Target, a bacterial blue (type 1) copper domain-containing protein: MKNLFILTISVLLITSCAKSDNDDDDSYSSSTSGNNSDSSNISDNATTFTVTVSYGKYYLDGVSTKSIKLKKGNTYYFDLSHSSTNTHPFFISTSSSGGNYNDEYTSGITNSRETTGTLTFVIPSNLSSNLYYNCGAHSGMGGLITIE

Starting design, a 93-residue minibinder: QSKKKLSKKELKKLADEALDNIVKNNSKKELKKKFKKDPWKAMDMFFSYLRKRISEEQIHKLMKILSKETPNGFKNEDDVVEYIIKEIFKKMQ

This is the structural model for those sequences.
Amino acid sequence: MKNLFILTISVLLITSCAKSDNDDDDSYSSSTSGNNSDSSNISDNATTFTVTVSYGKYYLDGVSTKSIKLKKGNTYYFDLSHSSTNTHPFFISTSSSGGNYNDEYTSGITNSRETTGTLTFVIPSNLSSNLYYNCGAHSGMGGLITIE
Amino acid sequence: QSKKKLSKKELKKLADEALDNIVKNNSKKELKKKFKKDPWKAMDMFFSYLRKRISEEQIHKLMKILSKETPNGFKNEDDVVEYIIKEIFKKMQ
């Protein structure tokens, strides 16, 4: 049932996203350049990332090792409900290495180091350095978080 | 167009080269210690070599080929890790 719901939503977005505006996402050369979330299938202002794993890499919303930009004061969610994450405890780190929790960042974070459920990250307003999402079990597995 | 410039034979040769690179640069004792501590490292080493040389699409094609040549295929990442470790030590015998 839930997979059917997810598939239905994904199929609709996939089948129409290129057409939702027809490849005219490129037409945003004017003042729309800042607004054209319509050329975005799913908004680039998304606050929830679907996390999956394939061949030792995280995918966020289907993008391998996606680098993400998070805004100070905003709240973000990393959805770990997909079974591919079951062996990959997800956490936020100050370094790109992963494979242990020595460099774990915990401020504003709920449910760190989980393999399922949702990690919630409330971005502290005074955070000025880049971070990483990492796997606690496997070194070299993670991606860049830019704070803005 | 150039997406398919590597044939099945060429992809398998590249996989063999990835294994050779691991074997060439490490002793058997070092790899046994490393993989006992972290079997996942075998997958990291193997795919690091491939990712520098071919696209994700070609990697998925290669892994589909290798899965068909493995008795039960690859059902999960642990099966892939086991395959890579087996192939490494097979080359070191």

The site consisted mostly of target loops and adjoining strand residues. Binder M43 and F47 (helix 3) and H60 and M63 (helix 4) gathered around target Y55, while binder W40 lay against target G56, H88 and H138. Binder R51, E56 and E77 supplied polar contacts. All structures and binding effects here were computed, and none was measured experimentally.

Candidate 1, R51F with E56A, was predicted to bind more weakly than the starting design. Binder R51 had hydrogen-bonded to the backbone of target Y55 and rested against target K57 despite their like charges, while binder E56 had formed a salt bridge with that lysine. The candidate could not be placed reliably. Losing these polar bonds may have outweighed any relief from repulsion.

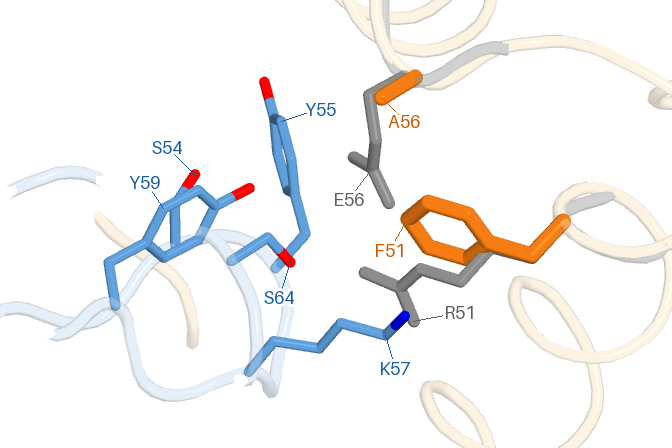
R51F and E56A laid onto the earlier pose, with old side chains gray, new ones orange, and target residues including Y55 and K57 blue. Dashes in these pictures mark polar contacts in a single prediction; the text counts only contacts that most of the models share.

Candidate 2 combined M43F and R51L in helix 3 and was expected to be a much weaker binder. Binder M43 had contacted target Y55, but no dependable pose showed where the phenylalanine went. Leucine cannot reproduce the arginine's hydrogen bond, a plausible cost, although the edits were not separated.

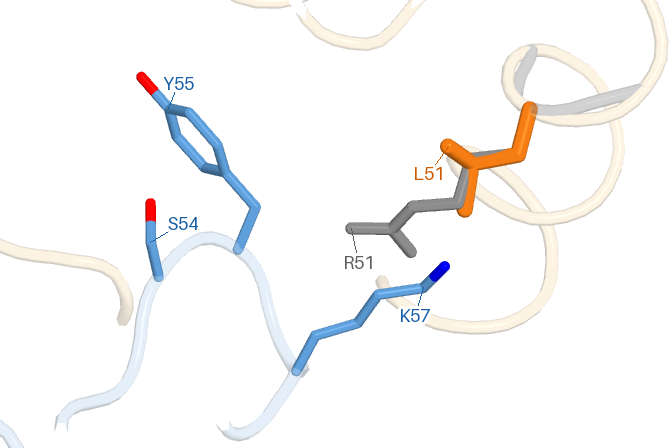
R51L on the earlier pose, beside target S54, Y55 and K57.

In candidate 3, D44Y and M63R were predicted to weaken binding greatly. Binder D44 had only grazed target S139, whereas binder M63 had leaned on target Y55. The new geometry was uncertain; a charge beside that aromatic ring or excess bulk at position 44 could have been responsible.

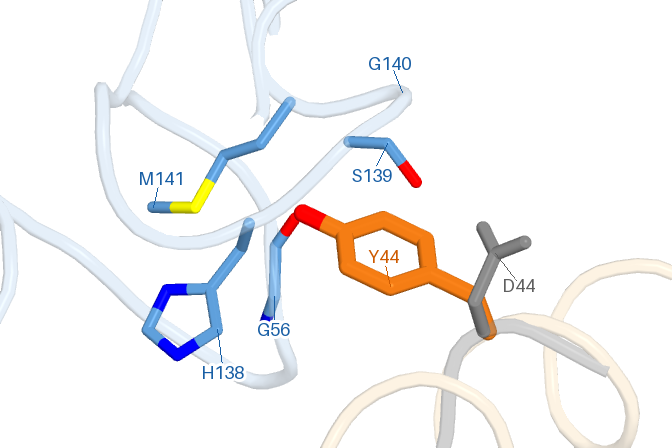
D44Y on the earlier pose, near target G56 and H138 through M141.

Candidate 4, R51A with V80W, was predicted to bind far more weakly, so the starting design stayed. Alanine removed the side chain that had reached target Y55 and K57. Binder V80 in helix 5 had just brushed target Y55, and tryptophan may have crowded it, though there was no reliable pose to check.

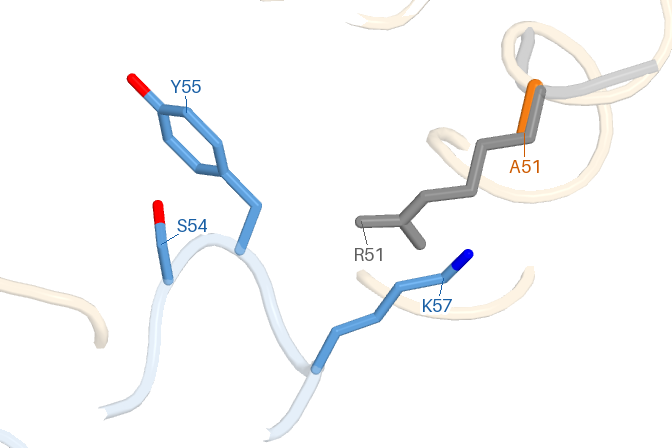
R51A overlaid on the earlier pose with target S54, Y55 and K57.

Candidate 5 carried D44M alone and was predicted to bind more tightly, becoming the best design so far. The binder adopted a different pose, and position 44 in helix 3 traded a faint contact with target S139 for faint ones with target G56 and G140. A flexible, uncharged side chain may suit these glycines better, but such light contacts explained little.

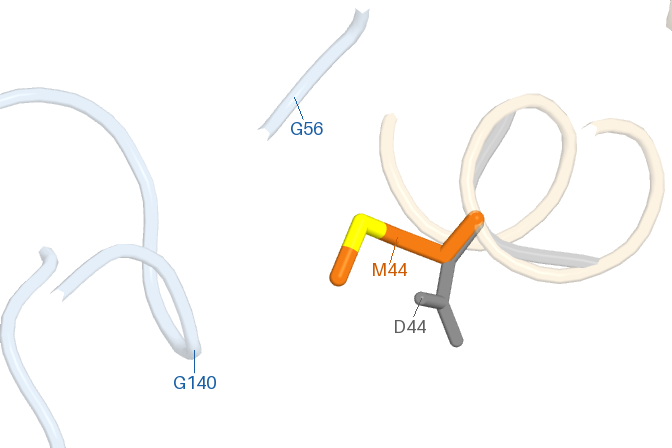
D44M near target G56 and G140, with the old binder laid onto the new pose.

Candidate 6 added K4R and S48D and was expected to be a stronger binder; both edits were kept. Binder loop position 4 had no lasting target contact before or after. Binder D48 in helix 3 gained a marginal contact with target K57, suggesting charge attraction. The pose also shifted and binder H60 lost a hydrogen bond to target S54, so the cause remained unclear.

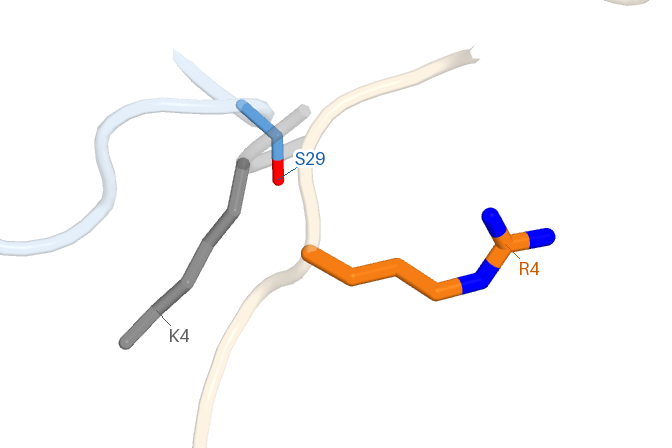
K4R and target S29, with the old binder laid onto the new pose.

S55R and E56Y, in candidate 7, were predicted to weaken binding sharply and were dropped. Binder S55, in a loop, had made no consistent contact, while binder E56 by now hydrogen-bonded to target Y59. No trustworthy pose emerged. Replacing that carboxylate with a bulky ring may have disrupted the bond.

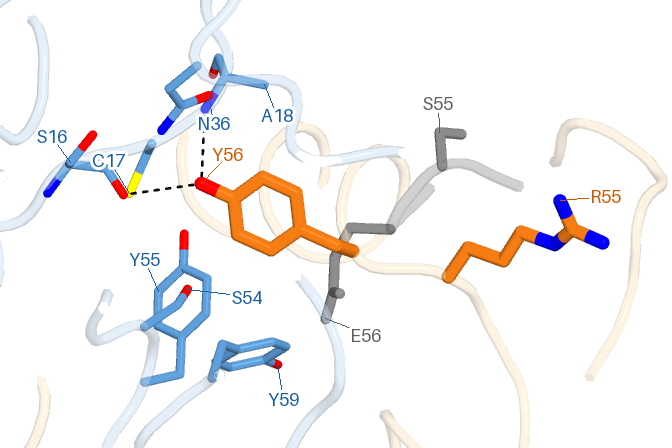
E56Y and S55R with target residues including S54, Y55 and Y59.

Candidate 8, M43K with E56H, was predicted to bind much more weakly than the best design so far. Its placement was unresolved. Lysine introduced a charge where methionine had met target Y55, and histidine replaced the glutamate bonded to target Y59; either could have hurt.

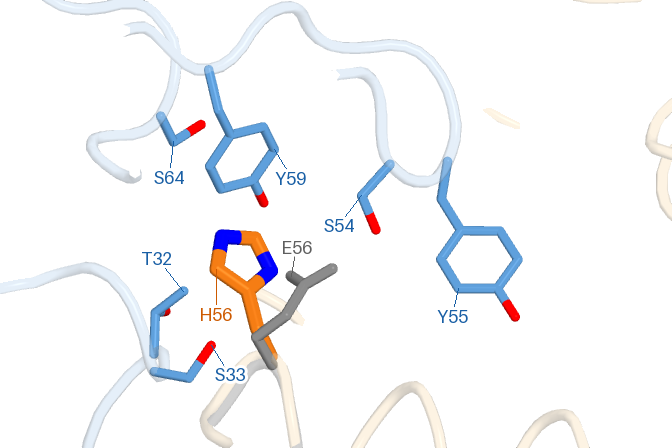
E56H on the earlier pose, near target S54, Y55 and Y59.

With K3R and E77R, candidate 9 was expected to be a far weaker binder. Binder loop residue K3 had lacked a stable contact, but binder E77 in helix 5 had hydrogen-bonded to target T87 and H88. Turning that acceptor into a longer, positive donor seemed the likelier problem, though no convincing pose supported the inference.

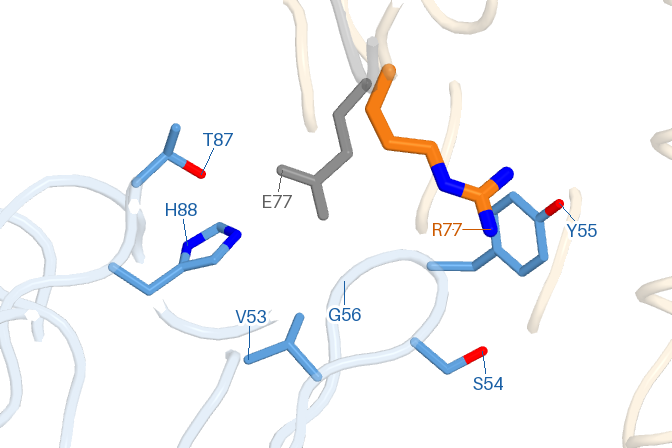
E77R on the earlier pose, with target Y55, G56, T87 and H88.

Candidate 10 paired W40Q with F47I and was predicted to bind far more weakly. Binder W40 had spanned target G56, H88, H138 and M141, and binder F47 had pressed against target Y55. The complex could not be modelled confidently. Stripping both aromatic side chains from helix 3 probably sacrificed broad packing surfaces.

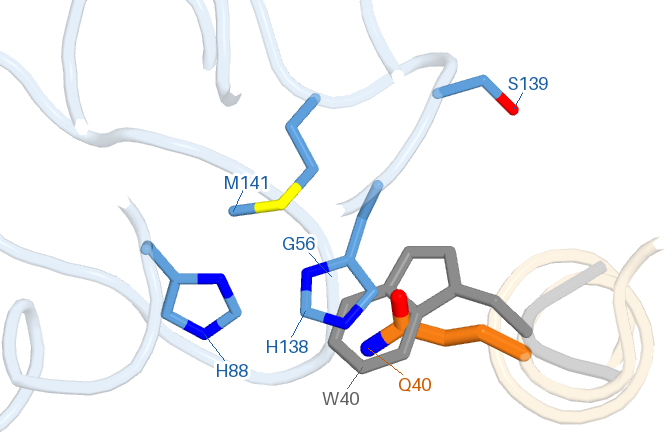
W40Q on the earlier pose, among target G56, H88, H138, S139 and M141.

M43F and K64D together were predicted to strengthen binding, making candidate 11 the best design so far. Binder F43 met target Y55 as methionine had, while binder position 64 in helix 4 remained without steady contact. As the pose shifted, binder W40 left target H88 and hydrogen-bonded to the backbone of target S139, binder H60 reached target L13, and binder R51 approached the like-charged target K57. Ring-on-ring packing may have helped, but neither edit was isolated. M43F had also appeared in candidate 2, where R51L or the different background may have decided the result.

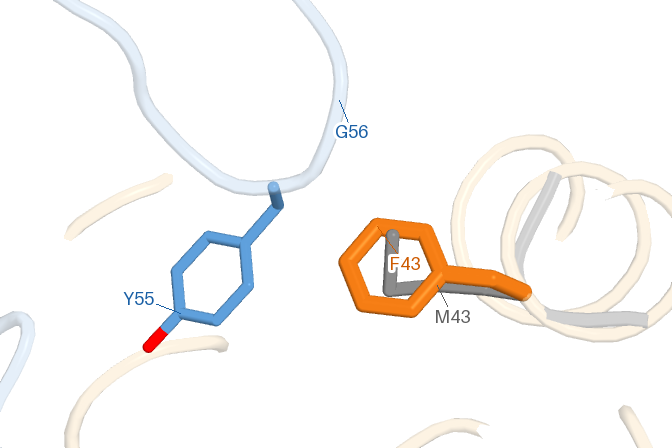
M43F beside target Y55 and G56, with the old binder laid onto the new pose.

Candidate 12, F43V alone, was expected to be a much weaker binder, and F43 stayed. Valine still touched target Y55, but the pose moved. Binder W40 returned to target H88 and lost its bond to target S139; binder E56 lost a bond to target S54, although binder R51 gained contacts with target S54 and Y55. The short, branched side chain perhaps reached the tyrosine only at the expense of the surrounding fit.

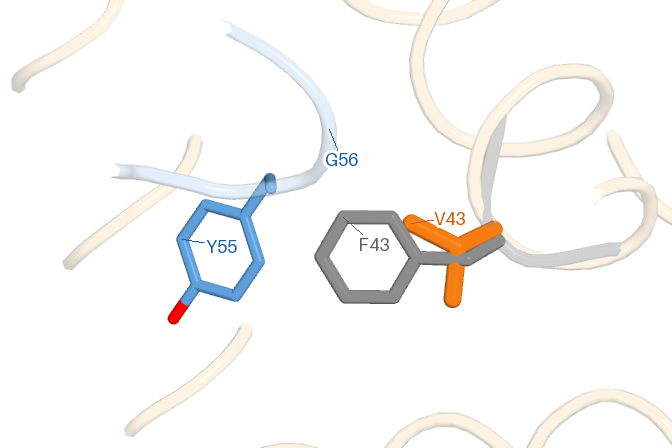
F43V beside target Y55 and G56, with the old binder overlaid on the new pose.

In candidate 13, F47Q and E77D were predicted to weaken binding greatly. Binder Q47 scarcely reached target Y55, against which phenylalanine had packed. Binder D77 contacted target Y55 and hydrogen-bonded to target H88 and the target G56 backbone, but not to target T87. The shifted pose added contacts elsewhere, yet parted binder W40 from target M141 and broke binder R51's bond to target Y55. The new contacts apparently did not repay the losses.

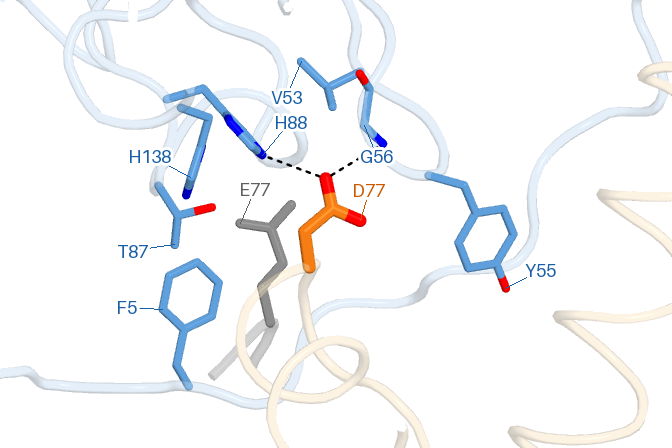
E77D with target residues including Y55, G56, T87 and H88.

Candidate 14, N21Y in helix 1 with K34L in helix 2, was predicted to bind more tightly, and both edits were carried forward. Neither position steadily touched the target before or after. The pose shifted and binder H60 left target L13; the contacts did not explain the gain.

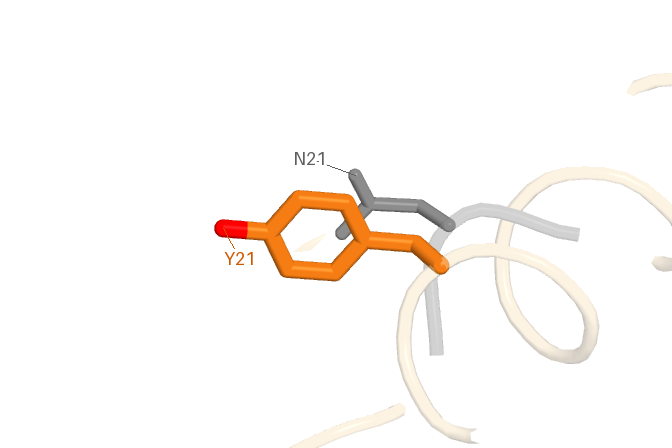
N21Y, with no target residue close enough to be drawn.

Candidate 15 introduced E56R and N76D and was expected to be a far weaker binder. Binder E56 had hydrogen-bonded to target S54 and Y59 and lain against target Y55 and Y59, whereas binder loop residue N76 had merely skimmed target L7. No reliable pose was found. Reversing the charge at the well-connected position 56 was the more plausible cause.

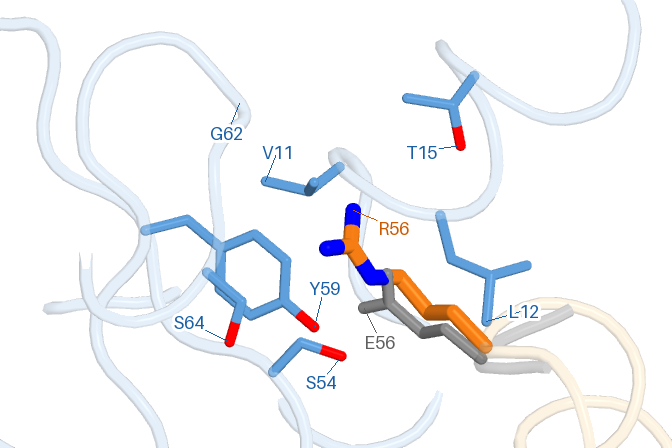
E56R on the earlier pose, near target S54, Y59 and S64.

The overall best was candidate 14, which carried K4R, N21Y, K34L, M43F, D44M, S48D and K64D. It was predicted to bind far more tightly than the starting design, with a confidently modelled interface.

Final sequence: QSKRKLSKKELKKLADEALDYIVKNNSKKELKKLFKKDPWKAFMMFFDYLRKRISEEQIHKLMDILSKETPNGFKNEDDVVEYIIKEIFKKMQ

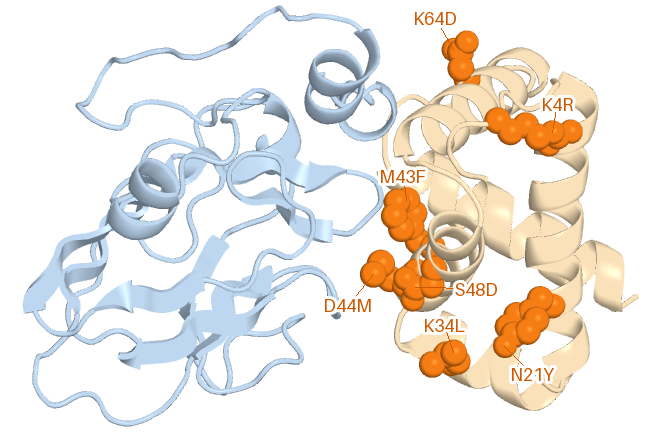
The whole final complex, with the target pale blue, the binder pale orange and side chains that differ from the start as orange spheres.

The predictions favored a binder that enclosed target Y55 in a largely nonpolar cradle of F43, F47, I59, H60 and M63, with H60 adding a hydrogen bond. Phenylalanine suited binder position 43 far better than valine. Alongside, the broad ring of binder W40 covered target G56, H138 and M141 and bonded to the target S139 backbone, while methionine, preferred over aspartate at binder position 44, lay on target G56 and G140.

Around this core, the favored side chains were long and polar: binder R51 for the target Y55 backbone, binder E56 for target S54 and Y59, and binder E77 for target T87 and H88. The predictions argued against replacing these, shrinking the aromatics at binder positions 40, 43 and 47, or putting positive charge at 43 or 63. Apart from F43V, those warnings came from paired edits, so they were less certain for any single position.